# Nanobody design against a DUF1292 domain-containing protein

The target was a DUF1292 domain-containing protein from Vallitalea.

Target sequence: METIVFTFEETGEDVEFAILSSLEYEEETYLLAVEKDELELDDMTAYVLKAISLDGEDVIYEIVDDDDELLPVSEKLMDLVEDIDIDM

Starting nanobody, numbered sequentially along the chain: QVQLVESGGGSVQAGGSLRLSCAASGQTDYIYILGWFRQAPGKEREGVAALKRSDGKTYYADSVKGRFTVSLDNAKNTVYLQMNSLKPEDTALYYCAASENLRLRRGRSLYFDYWGQGTQVTVSA

Computed backbone of the complex, before any changes:
């Protein structure tokens, strides 16, 4: 399972995210991620992370929170998670 | 916040049909899956049918395949359950439920955030 460490700007807190899916959309790279420590819980909230290039070589991620960007990307990322069980 | 209101329940004899409706209101843009569940007295709540909003893909419990059809009217934010060839075993309280984007359960099952109050379906022999 791939993971990344993300630092929340408002708190300065470092959180390890597990990556559930990735998407190239309109020349941007997006990740669907959940906090690694929450993988054992029954209720998880996923985040959409957007790759941002810094210094030409390094990549950081920002959380997408703008509805116009988030809505189409989040649906596509959810569809790409291979093991989502819609158990009827 | 999303609110779900079911309607269309009632009593019918075996072999009959009913159509349930569920109107969704509020912040509906983030709804990923809309579904129908049912619960008979003394039994666990079970899934009946579901529809993915993005592509219209549908899912059914084996017990209702071929008899029930789920559909969506996006303009009205209303999901329907057409129930044909009803059996006494279909008697239950039927619930509409919605799962938002970005919500998951352990084991990668969908988490249903919102639930209606339910509408009763009674099928007599």
């Amino acid at each position: 399972m791939e993971t990344i460490v993300f630092t929340f700007e408002e708190t300065g807190e470092d959180v390890e995210f597990a990556i559930l899916s990735s998407l190239e959309y309109e020349e941007e790279t997006y990740l669907l991620a959940v906090e690694k420590d929450e993988l054992e819980l029954d209720d998880m909230t996923a985040y959409v992370l957007k790759a941002i290039s810094l210094d030409g070589e390094d990549v950081i991620y920002e959380i997408v929170d703008d509805d116009d960007e988030l809505l189409p990307v989040s649906e596509k990322l959810m569809d790409l998670v291979e093991d989502i069980d819609i158990d009827m | 916040q999303v609110q779900l209101v079911e309607s269309g329940g009632g009593s019918v004899q075996a072999g009959g049909s009913l159509r349930l409706s569920c109107a969704a209101s509020g912040q509906t843009d983030y709804i990923y899956i809309l579904g129908w569940f049912r619960q008979a007295p003394g039994k666990e709540r079970e899934g009946v049918a579901a529809l993915k909003r993005s592509d219209g893909k549908t899912y059914y419990a084996d017990s209702v395949k071929g008899r029930f059809t789920v559909s969506l009217d996006n303009a009205k934010n209303t999901v329907y359950l057409q129930m044909n060839s009803l059996k006494p075993e279909d008697t239950a309280l039927y619930y509409c439920a919605a799962s938002e984007n970005l919500r998951l359960r352990r084991g990668r099952s969908l988490y249903f955030d919102y639930w209606g109050q339910g509408t009763q379906v009674t099928v007599s022999a």

All structures and binding effects here are computed estimates that only experiments could confirm.

## CDR3 between the acidic loop and the target's tail

The first candidate carried p.Tyr111Lys in the binder's CDR3, and predicted affinity rose sharply. Tyr111 had rested against the target's Asp43. Lysine kept that contact and added a hydrogen bond to the backbone of target Asp42, while binder Arg103 gained one to the backbone of target Met44. A long, positively charged side chain probably suited this acidic loop better than an aromatic ring. This candidate became the running best.

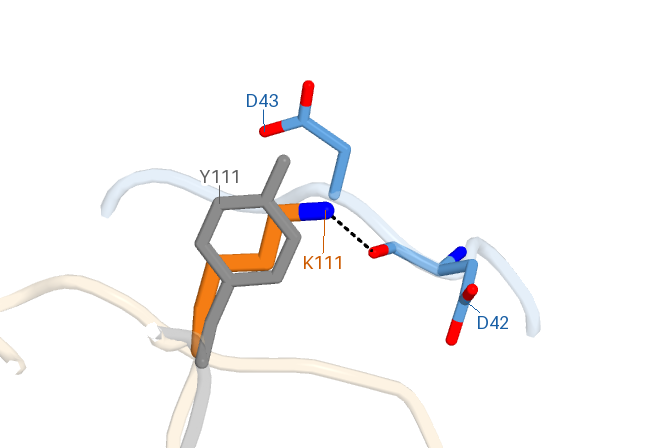
p.Tyr111Lys beside target Asp42 and Asp43, with the old side chain in gray, the new one in orange and target residues in blue. Here and below, any dashes link polar atoms that lie close in one sampled model; the discussion ignores those that don't recur across predictions.

At the same position, p.Lys111Asn was predicted to diminish binding and was not kept. The shorter, neutral asparagine only grazed target Asp43 and lost the bond to Asp42. Binder Arg103 also lost its hydrogen bonds to target Met44 and Thr45. Polarity alone apparently could not replace lysine's reach and charge.

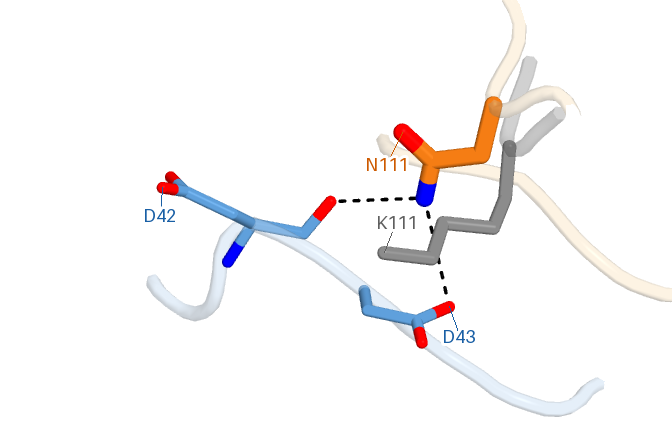
p.Lys111Asn with target Asp42 and Asp43.

One residue along, p.Phe112Ile was predicted to be very harmful, so phenylalanine stayed. Phe112 had only brushed Ile86 in the target's C-terminal tail, and isoleucine made no lasting contact. So small a loss hardly explains the result. Binder Arg103 again lost its bonds to target Met44 and Thr45, suggesting that the ring might have helped shape CDR3.

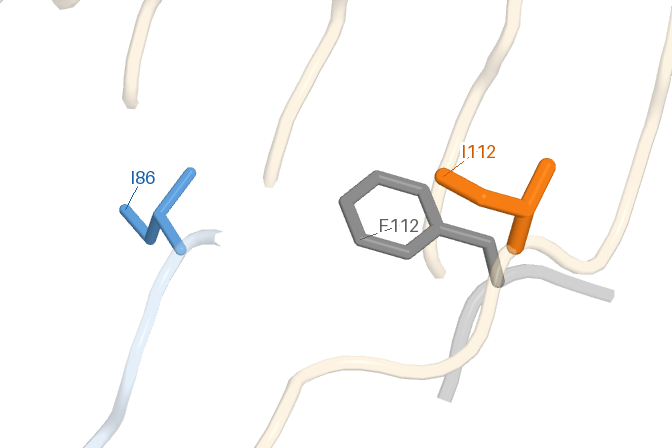
p.Phe112Ile with target Ile86.

With p.Leu104Gly, also in CDR3, predicted affinity fell steeply, and the mutation was discarded. Leu104 had lain against target Met44 and shared a backbone hydrogen bond with it. The glycine variant could not be placed reliably on the target. Glycine can still form backbone bonds, but it offers no hydrophobic side chain and makes a loop more flexible, either of which may have mattered.

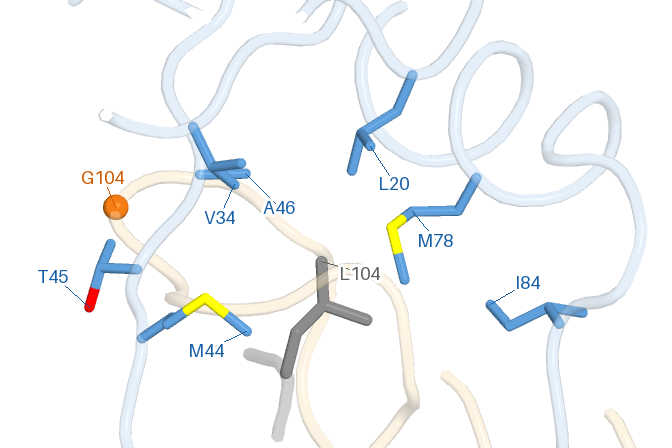
p.Leu104Gly laid onto the earlier design's pose, with target residues including Val34, Met44, Ala46 and Ile84.

The CDR3 mutation p.Arg108Leu was predicted to boost binding. Arg108 had hydrogen-bonded to the backbone of target Glu82. Leucine gave that up, kept the main-chain bond to Asp85 and settled against Leu20 on a target strand, while binder Leu104 gained contact with target Ile84. Even on this acidic protein, a local hydrophobic patch seemed to reward a nonpolar partner. The candidate became the running best.

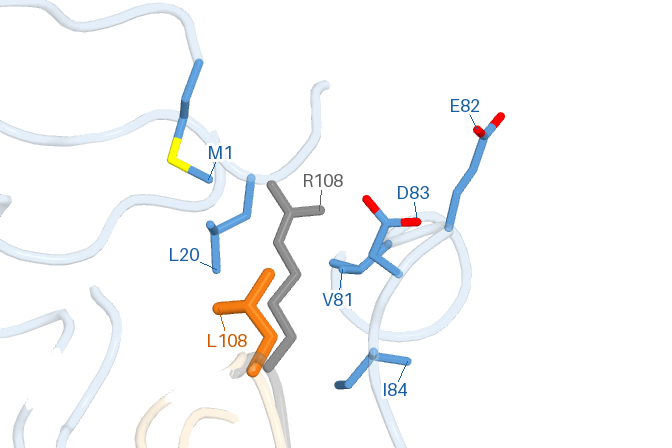
p.Arg108Leu with target residues including Leu20, Glu82 and Ile84.

## CDR1 and its partners along the target's helices

Combining p.Tyr32Pro in CDR1 with p.Leu108Pro in CDR3 was predicted to diminish binding greatly, and neither was kept. Tyr32 had packed against the target's helical Met78 and hydrogen-bonded to Asp79, while Leu108 had engaged target Leu20 and Asp85. No dependable binding pose emerged for the variant. Proline restricts the backbone and cannot donate a hydrogen bond, so either mutation could have been disruptive.

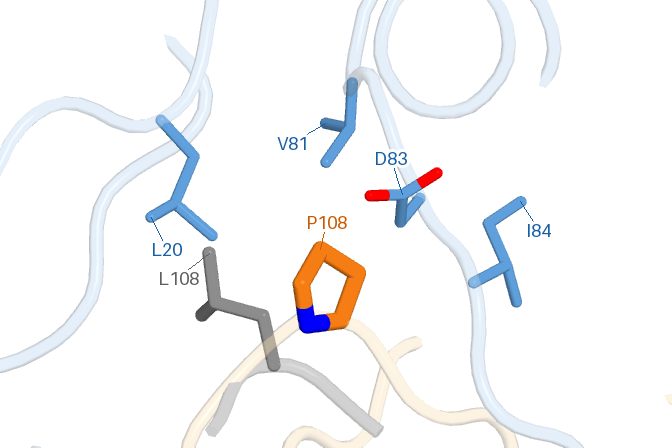
p.Leu108Pro, one of this candidate's two mutations, with target Leu20, Val81, Asp83 and Ile84.

Predicted affinity dropped sharply with p.Tyr30Leu in CDR1, leaving the running best unchanged. Tyr30 had covered the target's helical Asp67, Leu70 and Leu71 and hydrogen-bonded to Asp67. Leucine held no stable contact with the target. Hydrophobicity alone seemed insufficient where tyrosine had supplied both a broad ring and a polar tip.

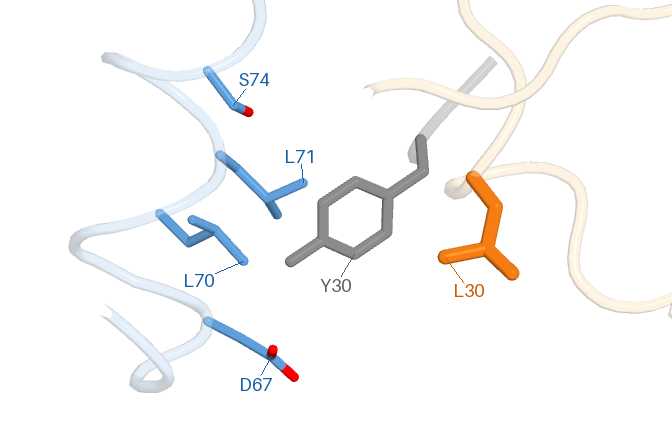
p.Tyr30Leu with target Asp67, Leu70, Leu71 and Ser74.

The next candidate paired p.Tyr32Ile with p.Ser54Thr in CDR2, and was predicted to be very harmful. Tyr32 had engaged target Met78 and Asp79, and Ser54 had touched Glu75, but the variant's position on the target was too uncertain to assign new contacts. Isoleucine lacks tyrosine's ring and hydroxyl, a plausible cost, although the effect of threonine could not be separated from it. Both mutations were dropped.

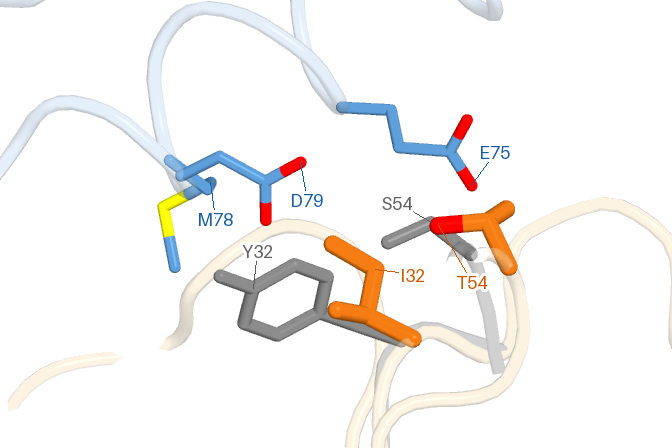
p.Tyr32Ile and p.Ser54Thr laid onto the earlier design's pose, with target Glu75, Met78 and Asp79.

Back in CDR1, p.Tyr30Glu was predicted to diminish binding severely, so tyrosine remained. Like leucine, glutamate retained none of the contacts with target Asp67, Leu70 and Leu71. Its negative charge may also have been repelled by Asp67. Losing tyrosine's combination of packing and hydrogen bonding was the likeliest explanation common to both replacements.

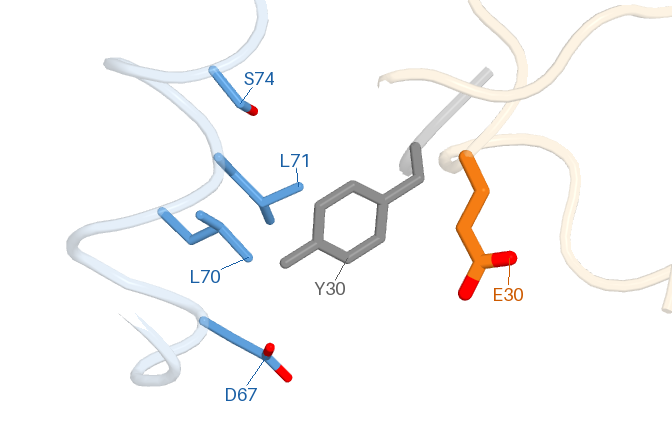
p.Tyr30Glu with target Asp67, Leu70, Leu71 and Ser74.

## CDR3 across the hydrophobic surface

When p.Leu102Val and p.Leu108Phe were introduced together, predicted affinity fell a long way, and the pair was set aside. Valine kept Leu102's packing and backbone bond with target Ala46 but no longer reached Ser74. Phe108 preserved leucine's contacts and spread onto target Met1, Leu39 and Met44. Meanwhile, binder Arg106 shifted its backbone bond from target Leu41 to Asp42. Wider contact evidently did not guarantee a better fit, though neither mutation could be singled out.

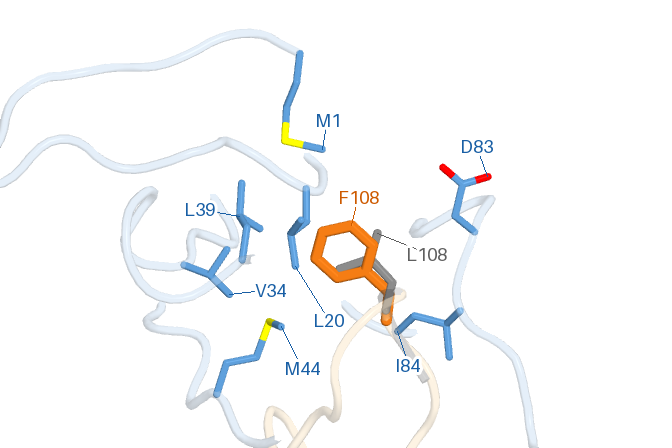
p.Leu108Phe, one of this candidate's two mutations, with target residues including Met1, Leu20, Leu39 and Met44.

Together, p.Asn101Leu and p.Phe112Tyr were predicted to be helpful. Asn101 had touched and hydrogen-bonded to target Ser74. Leucine traded that bond for broader packing along the helix, over Ser74, Glu75 and Met78. Phe112 had no persistent contact in the running best, whereas tyrosine, with its added hydroxyl, hydrogen-bonded to the backbone of target Ile86. Binder Phe37 and Ala50 also gained contact with target Met88. Either mutation could have supplied the benefit, and both entered the new running best.

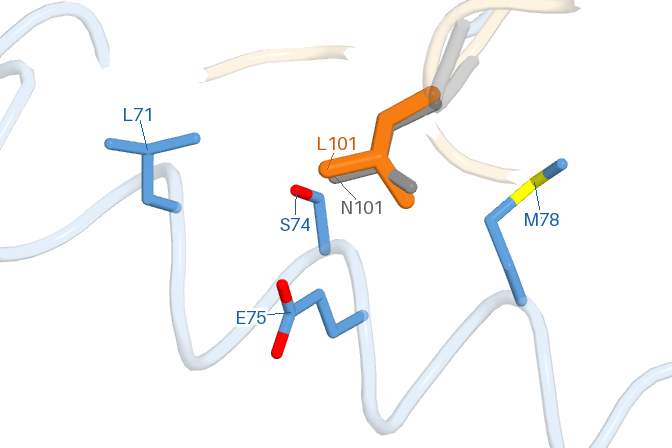
p.Asn101Leu, one of this candidate's two mutations, with target Leu71, Ser74, Glu75 and Met78.

The mutation p.Leu110Phe was predicted to diminish binding strongly and was not carried forward. Leu110 had nestled against target Ile84 and Ile86 while forming a backbone hydrogen bond with Asp85. Phenylalanine kept Ile84 and reached Met78, but lost Ile86 and the backbone bond. The bulkier ring may have pushed CDR3 out of alignment with the tail.

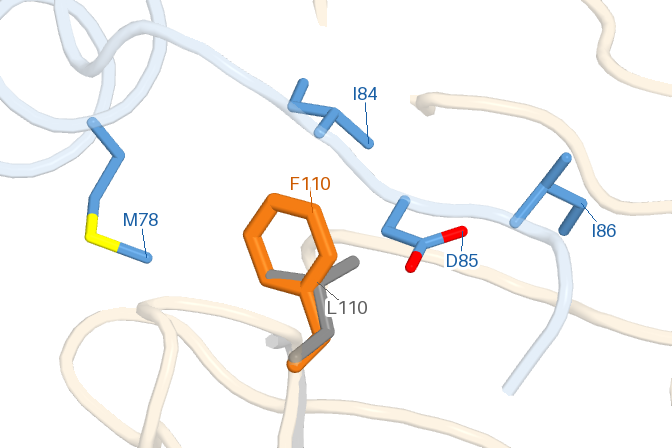
p.Leu110Phe with target Met78, Ile84, Asp85 and Ile86.

A candidate with p.Leu102Val and p.Arg103Gln showed a large fall in predicted affinity and was dropped. Valine again held target Ala46 but lost Ser74. Glutamine kept Arg103's hydrogen bond to target Thr45, yet lost the salt bridge to Asp43 and the bond to the Met44 backbone. Binder Lys111 gained a bridge to Asp43, while Arg105 lost its bridge to Asp42. Reduced charge and shorter reach were both plausible causes, and neither mutation was tested alone.

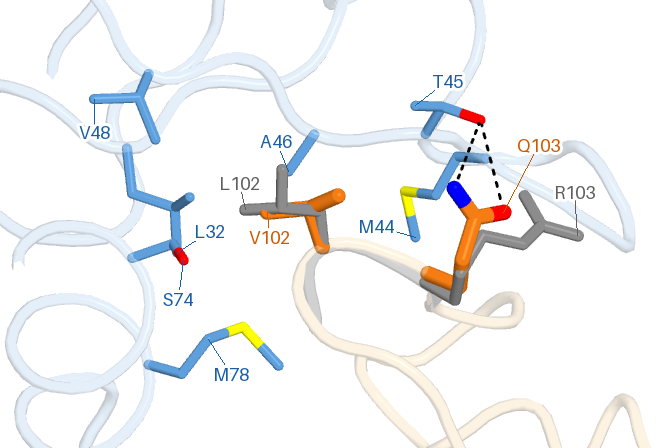
p.Leu102Val and p.Arg103Gln with target residues including Met44, Thr45, Ala46 and Ser74.

The pair p.Leu108Arg and p.Leu110Phe was predicted to be highly harmful, and both leucines stayed. Arg108 exchanged packing on target Leu20 for contacts with Glu82, Asp83 and Ile84. Phe110 touched Met78 and the stretch from Ile84 to Ile86, but again lacked leucine's backbone bond to Asp85. The outcome agreed with the earlier single mutations, which had favored leucine at each position.

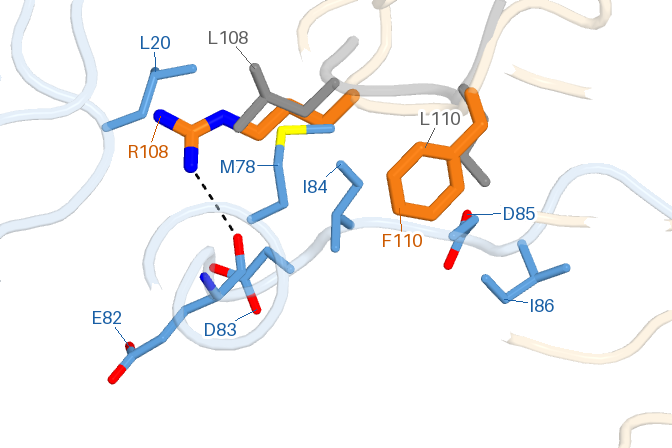
p.Leu108Arg and p.Leu110Phe with target residues including Leu20, Met78, Glu82, Asp85 and Ile86.

With p.Leu101Ile and p.Tyr112His, predicted affinity fell sharply, so the running best stood. Isoleucine touched the same target residues as leucine: Ser74, Glu75 and Met78. The shorter histidine lost tyrosine's bond to the Ile86 backbone and merely skimmed Asp87. That made position 112 the more visible suspect, but isoleucine's branching near the backbone could also have strained the loop.

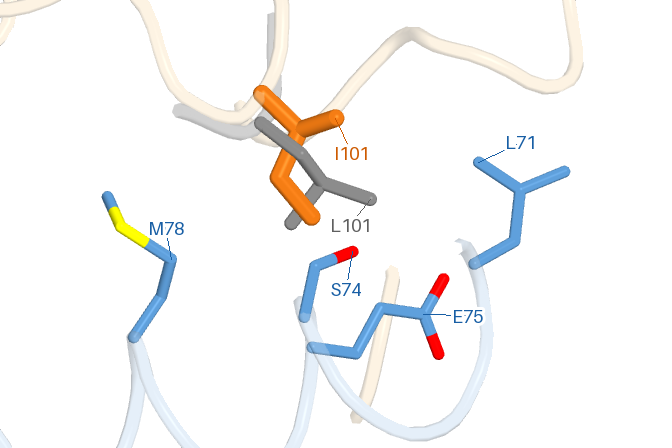
p.Leu101Ile, one of this candidate's two mutations, with target Leu71, Ser74, Glu75 and Met78.

## CDR2 and the surface around the tail

In CDR2, p.Ser54Lys was predicted to leave binding essentially unchanged. Serine had made only glancing contact with target Glu75 and Asp79. Lysine leaned against Glu75 without forming a salt bridge, suggesting that nearby opposite charges need not pair productively. The running best kept serine.

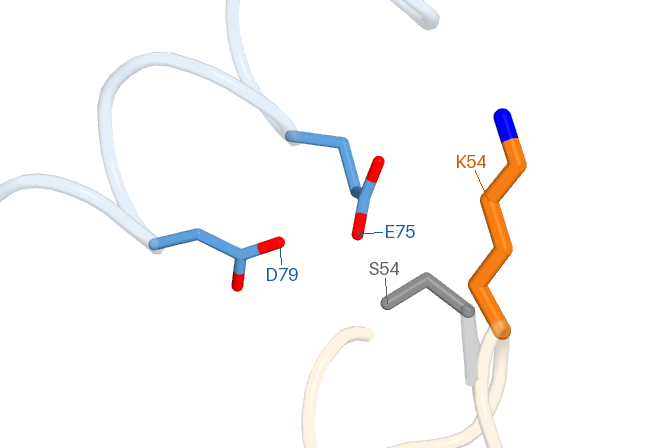
p.Ser54Lys with target Glu75 and Asp79.

The mutation p.Ala50Val, also in CDR2, was predicted to be harmless but brought no clear gain and was not adopted. Both side chains touched target Met88. Binder Phe37 lost its own contact with Met88, while Arg105 gained a salt bridge to target Asp87. The slightly larger side chain seemed to redistribute contacts without improving the fit.

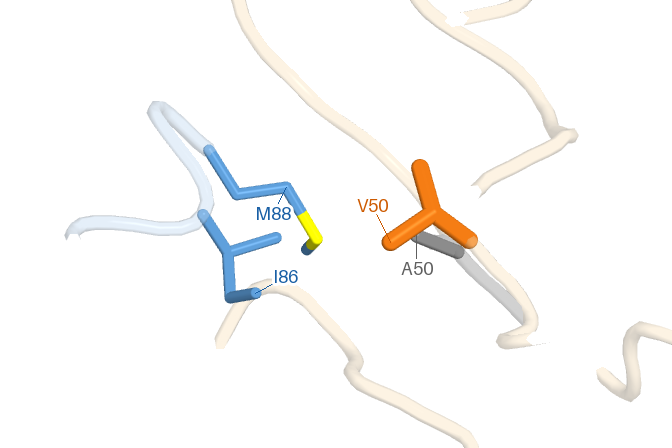
p.Ala50Val with target Ile86 and Met88.

Predicted affinity held about level with p.Tyr59Phe in CDR2, and tyrosine was retained. Either ring lay against target Ile86 and Met88. The hydroxyl therefore appeared dispensable here, where the aromatic surface met nonpolar partners.

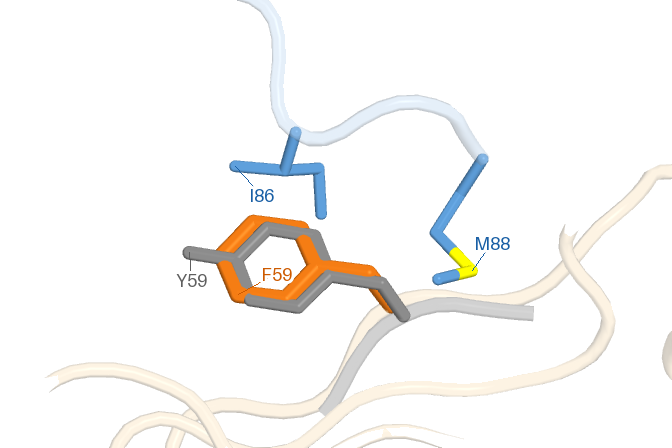
p.Tyr59Phe with target Ile86 and Met88.

In CDR3, p.Leu110Tyr was predicted to diminish binding and was not kept. Tyrosine preserved packing on target Ile84 and Ile86 and added Met78, but lost the backbone bond to Asp85. The predicted penalty was milder than with phenylalanine. Both rings gave up that bond, supporting the inference that leucine's size let the two backbones align.

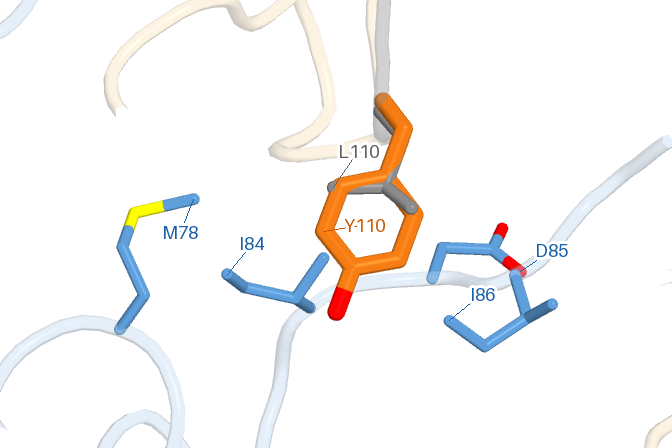
p.Leu110Tyr with target Met78, Ile84, Asp85 and Ile86.

## The interface as a whole

The overall best design carried p.Asn101Leu, p.Arg108Leu, p.Tyr111Lys and p.Phe112Tyr, all in CDR3. Its predicted binding was far better than that of the starting nanobody, and its interface was modelled with confidence.

Final sequence: QVQLVESGGGSVQAGGSLRLSCAASGQTDYIYILGWFRQAPGKEREGVAALKRSDGKTYYADSVKGRFTVSLDNAKNTVYLQMNSLKPEDTALYYCAASELLRLRRGLSLKYDYWGQGTQVTVSA

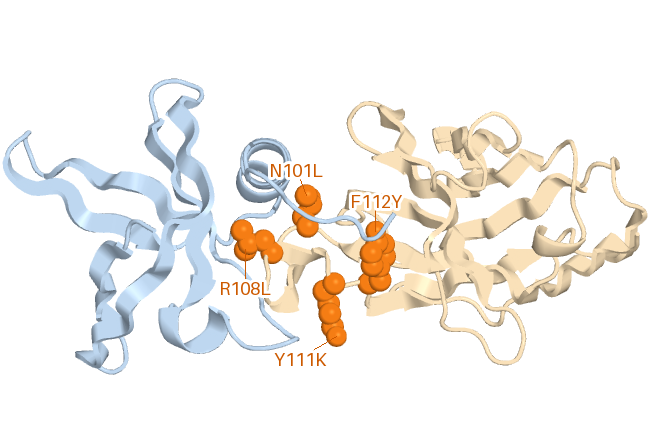
The whole final complex, with the target in pale blue, the binder in pale orange and side chains that differ from the start as orange spheres.

At the target's acidic loop around Asp42 and Asp43, the predictions favored long, positive side chains. Binder Lys111 had the most direct support, while Arg103, Arg105 and Arg106 supplied modelled salt bridges. Positive charge was not favored everywhere, since it added nothing clear at binder position 54 and did worse than leucine at 108.

On the nonpolar surface, the predictions favored binder leucines: Leu104 against target Met44 and Ile84, Leu108 against Leu20, and Leu110 against Ile84 and Ile86. Each also formed a backbone hydrogen bond with the target. Binder Leu101, Leu102 and Tyr32 lined the helix from target Ser74 to Asp79, although they were only ever changed in paired mutations.

The predictions also favored binder Tyr30 against target Asp67, Leu70 and Leu71, and a large aromatic residue at binder position 112 near the tail. CDR2 tolerated the single mutations tried at positions 50, 54 and 59. They argued against replacing Tyr30 with leucine or glutamate, placing glycine at 104, asparagine at 111 or isoleucine at 112, and putting a ring at 110, where extra packing came at the expense of the backbone bond to target Asp85.